Design review of a minibinder for the AbiEi antitoxin C-terminal domain

The binder covered a mixed surface of a bacterial AbiEi antitoxin C-terminal domain-containing protein, where loops and short strands lay beside a charged helix. The starting design, an 87-residue minibinder, met it mainly through its first two helices and the loop between them. All structures and binding effects here were predictions, and none was an experimental finding.

Target sequence: MAKKLNPILVQNELSGKKIFIFTPLEFERLFGVSSKATTSFIFDHTRKNLFSKLRNGLYALTSNLPSELLIANKLYQPSYISLEYALSYHHLIPETVYTITSATTKPTREFEALDKIYHYYKIKREAFLGYEPKKIDGVTVLIAEPEKALVDYLYFVSLKKKALNERLTTKNLNRRKVLEYAEAFKREGLLRLMEKIL

Starting binder sequence: HDDFRRRRRRRRRRRLLLRFIRGALAYLRVNGEYYPEFLPMEIGIYRARGEEDGDYAEIARRLRAARSSEEAEEIFREFYRRFAREQ

In silico complex, binder last:
């Protein structure tokens, strides 16, 4: 039986189930309503600031904005957080990284959502691995292991698309994992770069 | 010799395959979504490089036939258990 949609009931249900980021299809399933009712309600209440639009087809509850890392995992899929953001998270570079960087198998792209920039960098399907679920600030997100964050980043350095960070620290990394991850890219330039840095 | 190099390369490829399957399982559990990037062509590439012939072709075929994320997850779990036991 479909519930009568109103903003108070919807907000209470989403908050109670801790669903702070959703698609129209997830909304349909949760509330048992038609696609048309879903589209109309989401449109009307995004204009009224009950919802914040993150992109076409992805919305957040404005009263409980999701973490930036969860947004990064959901904006452009498949993806996992990697590259400079993950390097900083794992303390492999000393800089604080404000742009959230992710690896994907889809075309390289960026999004702006809620005044934050999200970059997605294409890697080969064979290299889409080496990430793990990690609970960060109460939410589970997919983020590269330190070794894979390094390899994803160095792949783009080897392509001359990113500059090498001179303060990169690799001392505590599992050397075998790094080399095995690098082999998944099947790129001689990456392997040569790894030999210099490790 | 060539045999030593071949065994070393085979062991590395197998570890990489297990990491791939582990990642796919984590992705499916966290996101609840079945994506083409988990499709068998990538696993078939590992087979073509001298991993286990029949197993990789079988996992590729079954993943292409999967109709849901739950079915794909079970297929990945089955092959993860099988490959992990062979360690």
């Amino acid at each position: 039986m479909a519930k009568k949609l109103n903003p108070i009931l919807v907000q209470n249900e989403l908050s109670g189930k801790k669903i702070f980021i959703f698609t129209p299809l997830e909304f349909e399933r949760l509330f048992g309503v038609s696609s048309k009712a879903t589209t109309s309600f989401i449109f009307d209440h995004t204009r009224k600031n009950l919802f914040s639009k993150l992109r076409n087809g992805l919305y957040a509850l404005t009263s409980n904005l999701p973490s930036e890392l969860l947004i990064a995992n959901k904006l452009y899929q498949p993806s996992y957080i990697s590259l400079e953001y993950a390097l900083s998270y794992h303390h492999l570079i000393p800089e604080t990284v404000y742009t959230i960087t992710s690896a994907t198998t889809k075309p390289t792209r960026e999004f702006e959502a809620l005044d934050k920039i999200y970059h997605y960098y294409k890697i080969k399907r064979e290299a889409f691995l080496g990430y793990e679920p990690k609970k960060i600030d109460g939410v589970t997100v997919l983020i590269a292991e330190p070794e894979k964050a390094l390899v994803d980043y160095l792949y783009f350095v080897s392509l001359k698309k990113k500059a090498l960070n001179e303060r990169l620290t690799t001392k505590n990394l599992n050397r075998r994992k790094v080399l095995e991850y690098a082999e998944a890219f099947k790129r001689e330039g990456l392997l040569r770069l790894m030999e210099k840095i490790l | 010799h060539d045999d030593f190099r071949r065994r070393r390369r085979r062991r590395r490829r197998r570890r990489l395959l297990l990491r791939f399957i582990r990642g796919a399982l984590a992705y499916l559990r966290v996101n609840g979504e079945y994506y083409p990037e988990f499709l068998p062509m990538e696993i078939g590439i590992y087979r073509a490089r001298g991993e286990e012939d029949g197993d990789y072709a079988e996992i590729a075929r079954r993943l292409r036939a999967a109709r849901s994320s739950e079915e794909a997850e079970e297929i990945f779990r089955e092959f993860y258990r099988r490959f992990a036991r062979e360690q």

Each round made replacements in the template, meaning the best binder so far, which at first was the starting design.

Round 1 combined p.Arg19Lys and p.Tyr27Val, and the variant was expected to bind far less tightly than the template. On the first helix, Arg19 had formed a salt bridge with target Glu180, while Tyr27 had nestled among target Pro78, Phe128, Tyr131 and Leu142. Valine probably could not fill that space, but the variant had no reliable pose to show which replacement mattered.

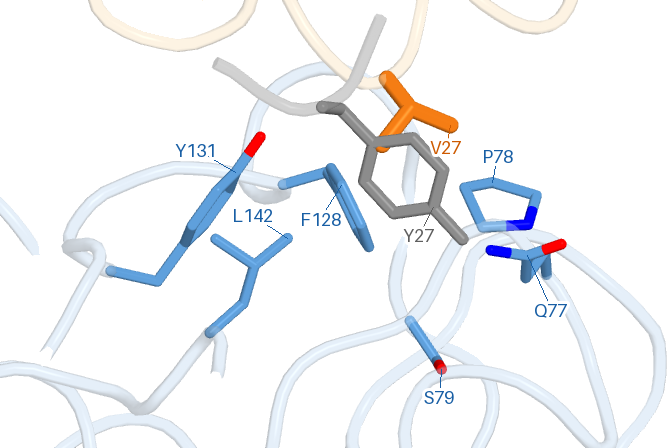
Binder p.Tyr27Val near target Pro78, Phe128, Tyr131 and Leu142, with the old side chain gray, the new one orange and target residues blue. Only one of the repeated predictions is pictured each time, with dashes for its possible hydrogen bonds; the text goes by what most predictions agree on, which may be fewer bonds.

Round 2 paired p.Ile45Ala with p.Arg49His and was predicted to perform on par with the template. On the second helix, Ile45 had rested against target Glu126, which alanine only grazed. His49 gained a hydrogen bond to that residue's backbone, where Arg49 had lacked a steady partner. Loss and gain may have cancelled, and neither replacement was kept.

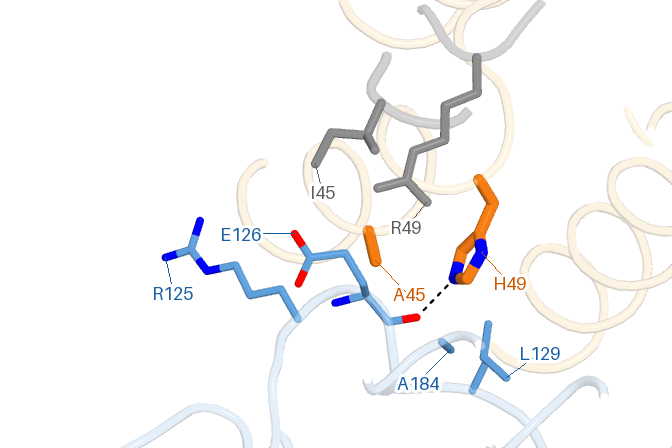
Binder p.Arg49His and p.Ile45Ala near target Arg125 and Glu126, with the old binder overlaid on the new pose.

In round 3, p.Gly23Ser with p.Tyr34Asn was modelled as an affinity-enhancing change. Serine kept the first helix's backbone hydrogen bond to target Tyr131, added one to the backbone of Gly130, and fitted against Leu129 and Tyr131. A small hydroxyl-bearing side chain plausibly suited this exposed backbone. In the binder's loop, Tyr34 had made no lasting contact and Asn34 just brushed target Gln77. The pose shifted, and binder Tyr27 lost its hydrogen bonds to target Gln77 and Ser79. Both replacements entered the template.

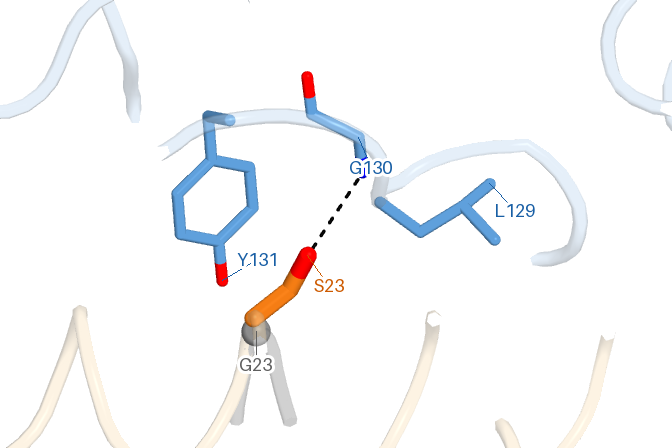
Binder p.Gly23Ser beside target Leu129, Gly130 and Tyr131.

Round 4, p.Ser23Gly with p.Ala26Ile, pushed predicted binding downward. Glycine gave up the serine's packing and its bond to target Gly130. One turn along, Ala26 had touched target Glu132 and Pro133, whereas the bulkier isoleucine touched only Pro133. Either loss could have contributed.

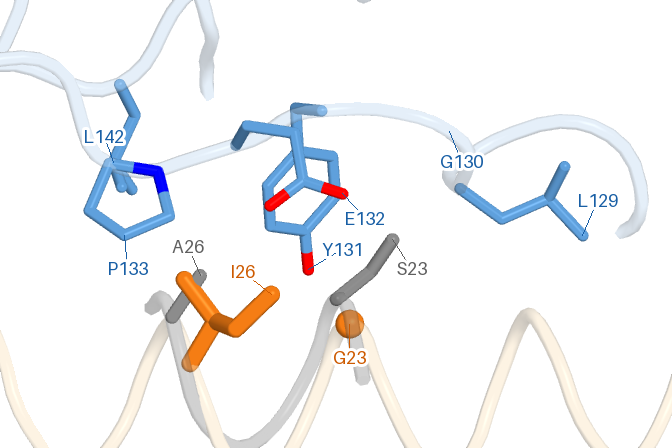
Binder p.Ala26Ile and p.Ser23Gly along target Leu129 to Pro133.

The round 5 variant, p.Glu37Asn, was expected to bind less tightly than the template. From the binder's loop, Glu37 had leaned on target Gln77 and formed a salt bridge with Lys106. Shorter, neutral asparagine held neither contact, suggesting that reach and charge had been useful. Binder Val30 and Asn31 also lost hydrogen bonds to target Lys74.

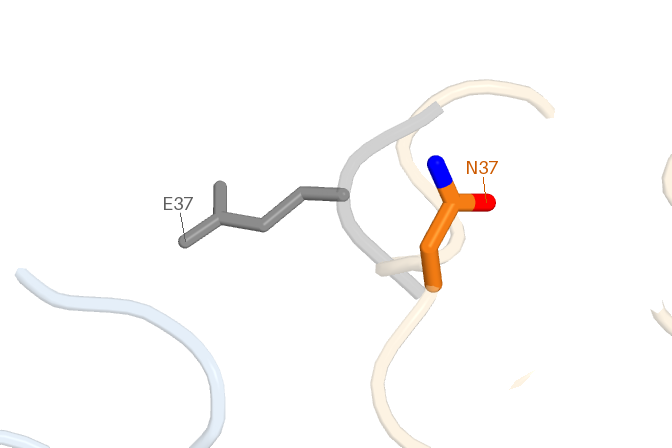
Binder p.Glu37Asn, with the old binder overlaid on the new pose and no target residue near enough to draw.

In round 6, p.Tyr27Phe was predicted to perform better against the target than the template. Both rings packed against target Pro78, Tyr131 and Leu142. The tyrosine hydroxyl had lost its partners in round 3, so removing it probably spared the cost of burying an unpaired polar group. Binder Ile45 also gained contact with target Phe128. Phe27 was carried forward.

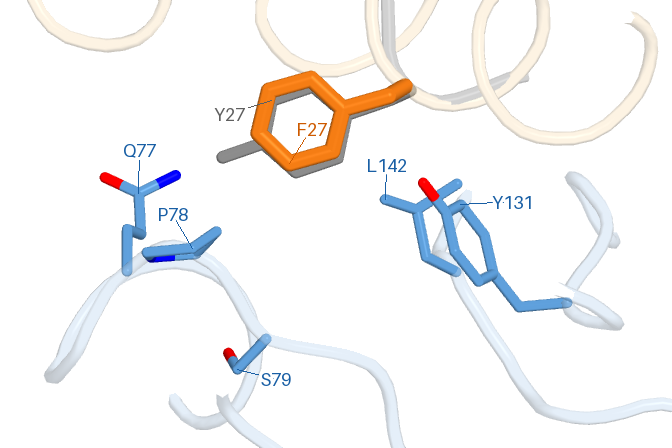
Binder p.Tyr27Phe among target Gln77, Pro78, Ser79, Tyr131 and Leu142.

Round 7 brought p.Arg15Asp and p.Glu52Pro, together a predicted affinity-reducing change. On the first helix, Arg15 had paired with target Glu180, despite lying near the positive Arg176. Aspartate set a negative charge beside that glutamate instead. Proline removed the salt bridge from Glu52 to target Lys186 and may also have strained the second helix.

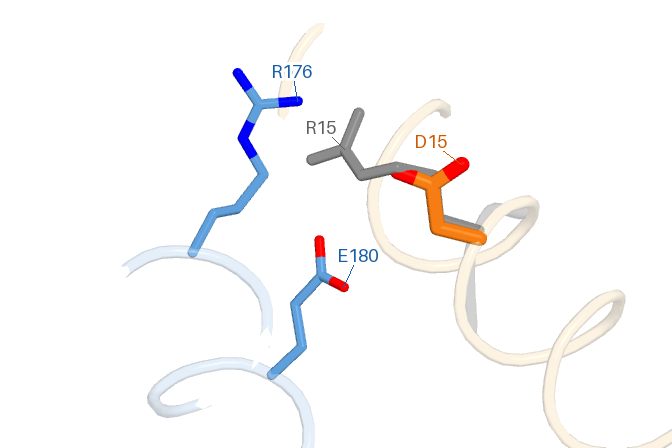
Binder p.Arg15Asp near target Arg176 and Glu180.

In round 8, p.Glu33Met with p.Arg49Val moved computed binding downward. Glu33, in the loop, had sat near the like-charged target Glu26 but formed a salt bridge with Lys74, and methionine found no stable partner. Arg49 by now hydrogen-bonded to the backbone of target Glu126, which valine's nonpolar side chain could not do. Any relief from repulsion apparently failed to cover these losses.

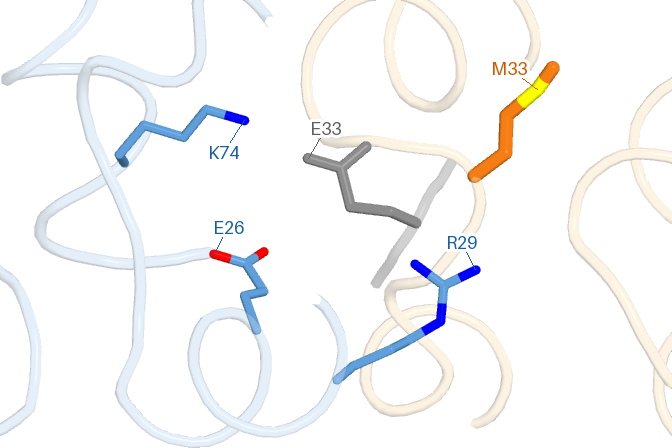
Binder p.Glu33Met near target Glu26, Arg29 and Lys74.

Round 9 joined p.Val30Ile to p.Ala48Val, and the variant was modelled as binding less tightly than the template. Ile30, late in the first helix, added target Thr140 to valine's contact with Leu142. On the second helix, Val48 lost alanine's contact with target Glu126. Binder Phe20, Ser23 and Ala26 also lost packing, so the added bulk may have disturbed the fit.

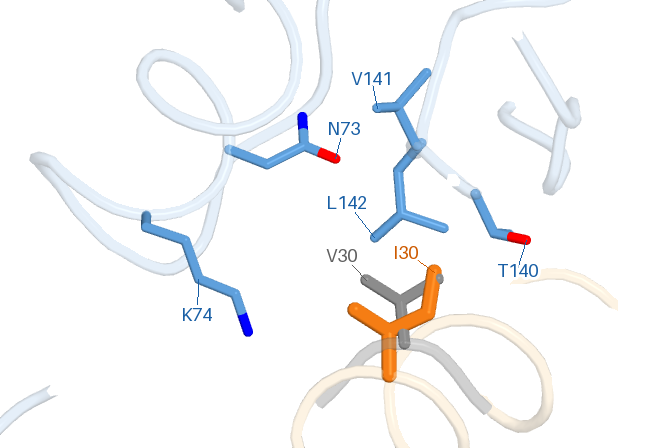
Binder p.Val30Ile near target Thr140, Val141 and Leu142.

Round 10 tested p.Phe20Trp, which was predicted to perform worse than the template. Phe20, midway along the first helix, had lain against target Glu126 and Leu129, but tryptophan retained only Leu129. Contacts along the binder's second helix rearranged, suggesting that the larger ring was awkward to accommodate.

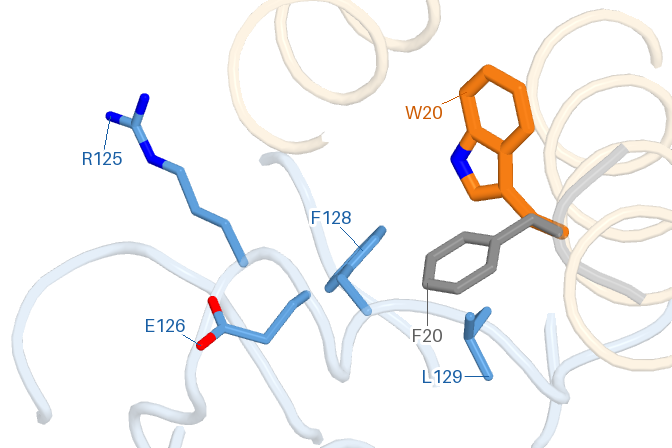
Binder p.Phe20Trp near target Arg125, Glu126, Phe128 and Leu129.

In round 11, p.Phe27Tyr with p.Ile45Ala was computed to reduce affinity. Tyrosine kept the same packing partners and gained no hydrogen bond, consistent with round 6. Ala45 lost isoleucine's contact with target Phe128 and scarcely reached Arg125. Its share of the decline was unclear, since it had been tolerated alongside His49 in round 2.

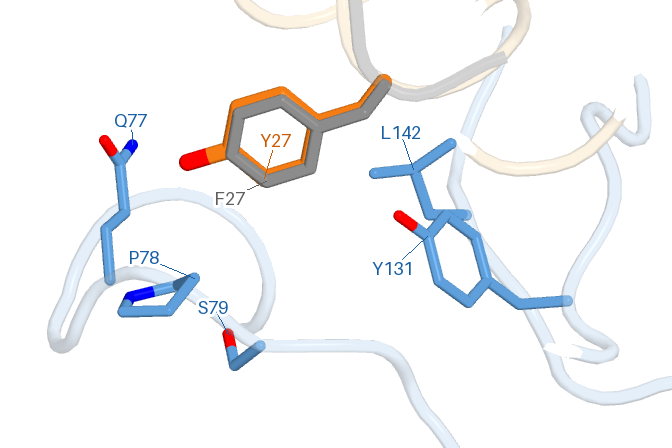
Binder p.Phe27Tyr among target Pro78, Tyr131 and Leu142.

Round 12, p.Leu16Met with p.Asp55Leu, pushed predicted binding upward. From the first helix, Leu16 had touched only target Leu129, while the longer, flexible methionine also reached Glu180 and Tyr181. Position 55, on the third helix, had no steady target contact before or after. The broader packing was the likelier explanation, although neither replacement was tested alone. Both joined the template.

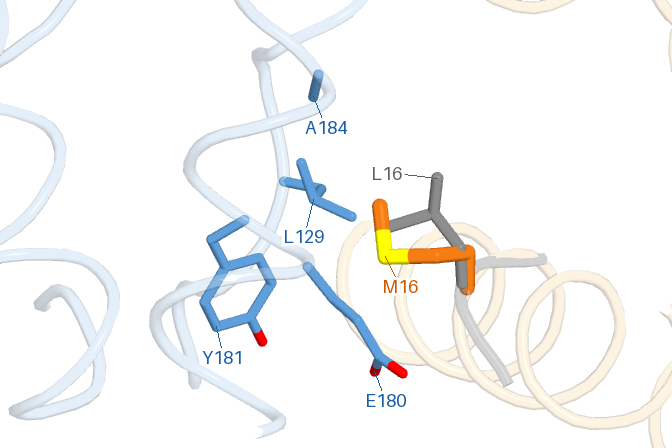
Binder p.Leu16Met near target Leu129, Glu180, Tyr181 and Ala184.

The round 13 variant, p.Ser23Asp with p.Glu52Ile, was expected to bind much less tightly than the template. Ser23 had bonded to the backbone of target Gly130 and Tyr131, and Glu52 had paired with target Lys186. No dependable pose emerged. A carboxylate might have been repelled by backbone carbonyls in that close space, and isoleucine could not form the salt bridge.

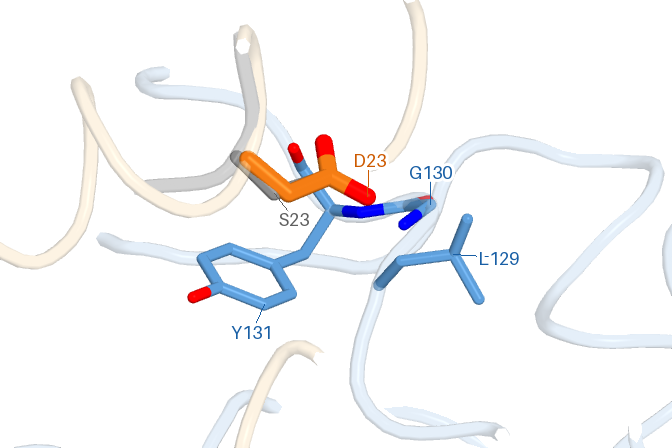
Binder p.Ser23Asp near target Leu129, Gly130 and Tyr131, with the variant overlaid on the earlier pose.

In round 14, p.Arg29Ile was predicted to perform far worse than the template. Binder Arg29, on the first helix, had lain against target Pro133, and the shorter, branched isoleucine held no contact. Binder Phe20 also lost touch with target Glu126. These modest changes did not explain the size of the drop.

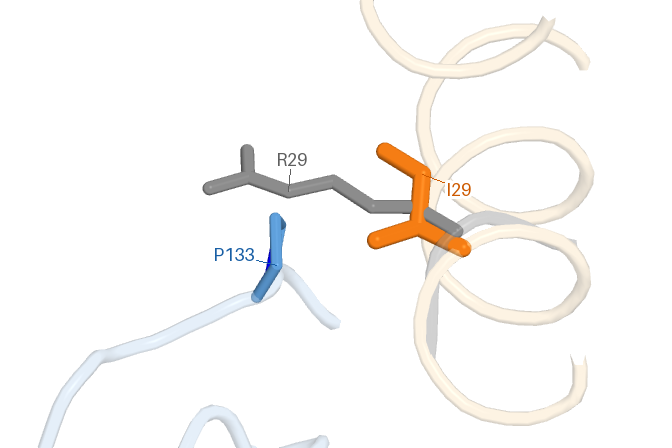
Binder p.Arg29Ile near target Pro133.

Round 15 combined p.Ile43Thr and p.Arg49Tyr, a strongly affinity-reducing change in the model. Thr43, on the second helix, met target Gln77 where isoleucine had had no steady partner. Tyr49 lost arginine's hold on target Glu126 and only skimmed Tyr131. The pose shifted and binder Phe20, Ala26 and Arg29 lost contacts, which probably outweighed the new ones.

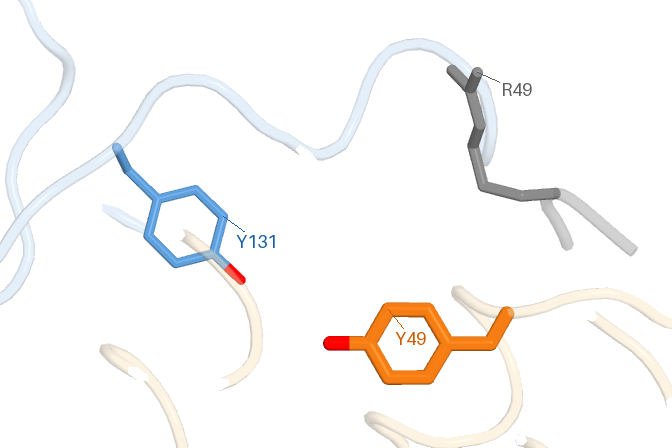
Binder p.Arg49Tyr near target Tyr131, with the old binder overlaid on the new pose.

In round 16, p.Phe20Tyr with p.Ser23Tyr drove predicted binding sharply downward. The binder took a different pose, in which Tyr20 lost phenylalanine's contacts with target Glu126 and Leu129. Tyr23 lay among target Pro78, Phe128, Tyr131 and Leu142, largely the site Phe27 had filled. A ring was probably too large for the serine's original place.

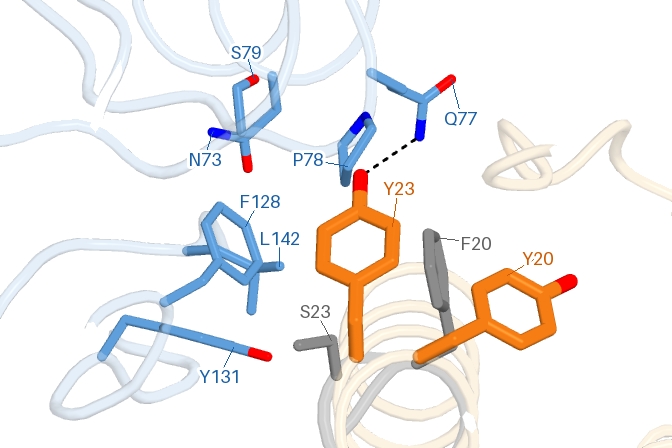
Binder p.Ser23Tyr and p.Phe20Tyr with target Pro78, Phe128, Tyr131 and Leu142, the old binder overlaid on the new pose.

Round 17 paired p.Ile45Val with p.Glu52Asp, and the variant was expected to bind far less tightly than the template. Each replacement kept its chemical character but lost a carbon. Val45 no longer met target Phe128, and Asp52 no longer paired with target Lys186, suggesting that the second helix depended on side-chain length.

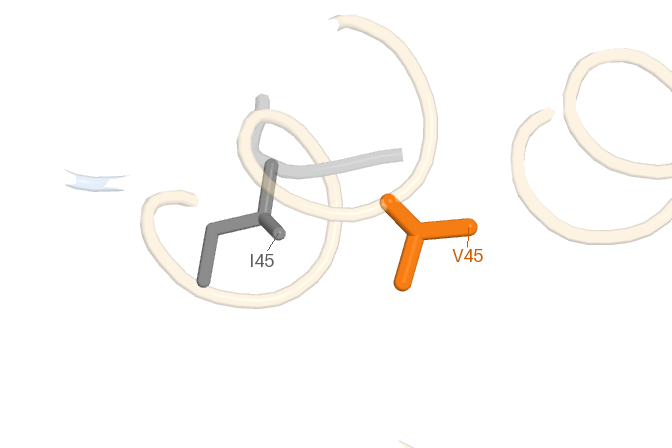
Binder p.Ile45Val, with the old binder overlaid on the new pose and no target residue near enough to draw.

In round 18, p.Arg19Val with p.Val30Leu was predicted to perform much worse than the template. Val19 packed against target Leu129 and Tyr181 but gave up arginine's salt bridge to Glu180. Leu30 kept valine's contacts with target Thr140 and Leu142 and added a backbone hydrogen bond to Lys74, while binder Ala26, Arg29 and Arg49 lost packing. Both the missing charge and the extra bulk were plausible causes.

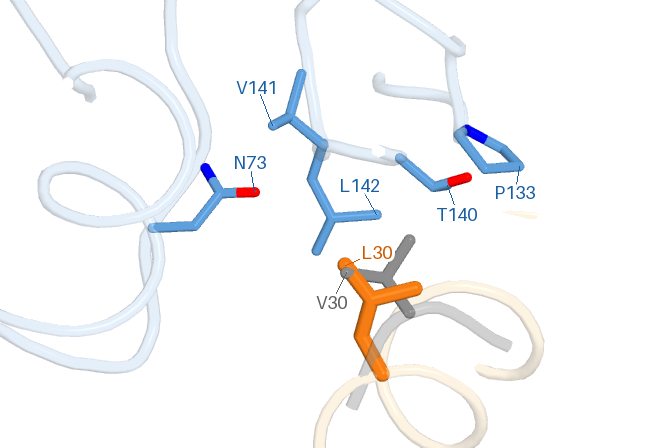
Binder p.Val30Leu near target Pro133, Thr140 and Leu142.

The best design overall was the template from round 12, carrying p.Leu16Met, p.Gly23Ser, p.Tyr27Phe, p.Tyr34Asn and p.Asp55Leu. It was predicted to bind far better than the starting design, with a confidently modelled interface.

Final binder sequence: HDDFRRRRRRRRRRRMLLRFIRSALAFLRVNGENYPEFLPMEIGIYRARGEEDGLYAEIARRLRAARSSEEAEEIFREFYRRFAREQ

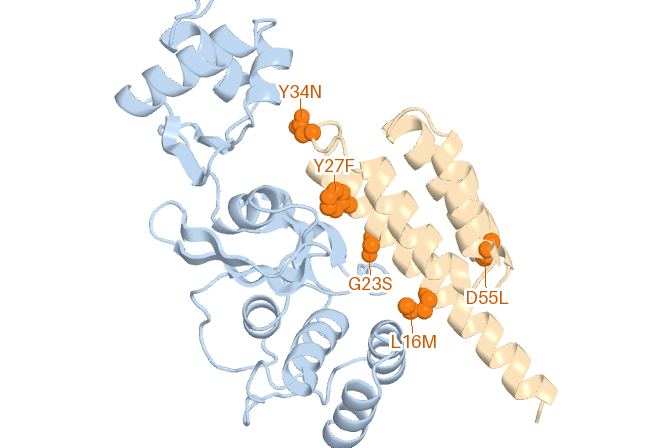
The whole final complex, with the target pale blue, the binder pale orange and side chains differing from the start as orange spheres.

The predictions favored a closely fitted first helix. At its core were phenylalanine at binder position 27, against target Pro78, Tyr131 and Leu142, and a small hydrogen-bonding serine at 23, against the backbone of target Gly130 and Tyr131. Methionine at 16 and phenylalanine at 20 covered target Leu129, while Ala26, Arg29 and Val30 lined the target strands. Around this core, the models favored arginines at 15 and 19 facing target Glu180, and glutamate at 37 where it could reach target Lys106. On the second helix they favored isoleucine at 45 for target Phe128, a hydrogen-bond donor at 49 that reached the backbone of target Glu126, and a full-length glutamate at 52 for target Lys186.

The predictions argued against larger side chains at binder positions 20, 23, 26 and 30, an unpaired hydroxyl at 27, isoleucine at 29, and shortening or neutralizing salt-bridging residues. The evidence was most direct at positions 20, 27, 29 and 37, which were each changed alone, and the other preferences were inferred from paired replacements.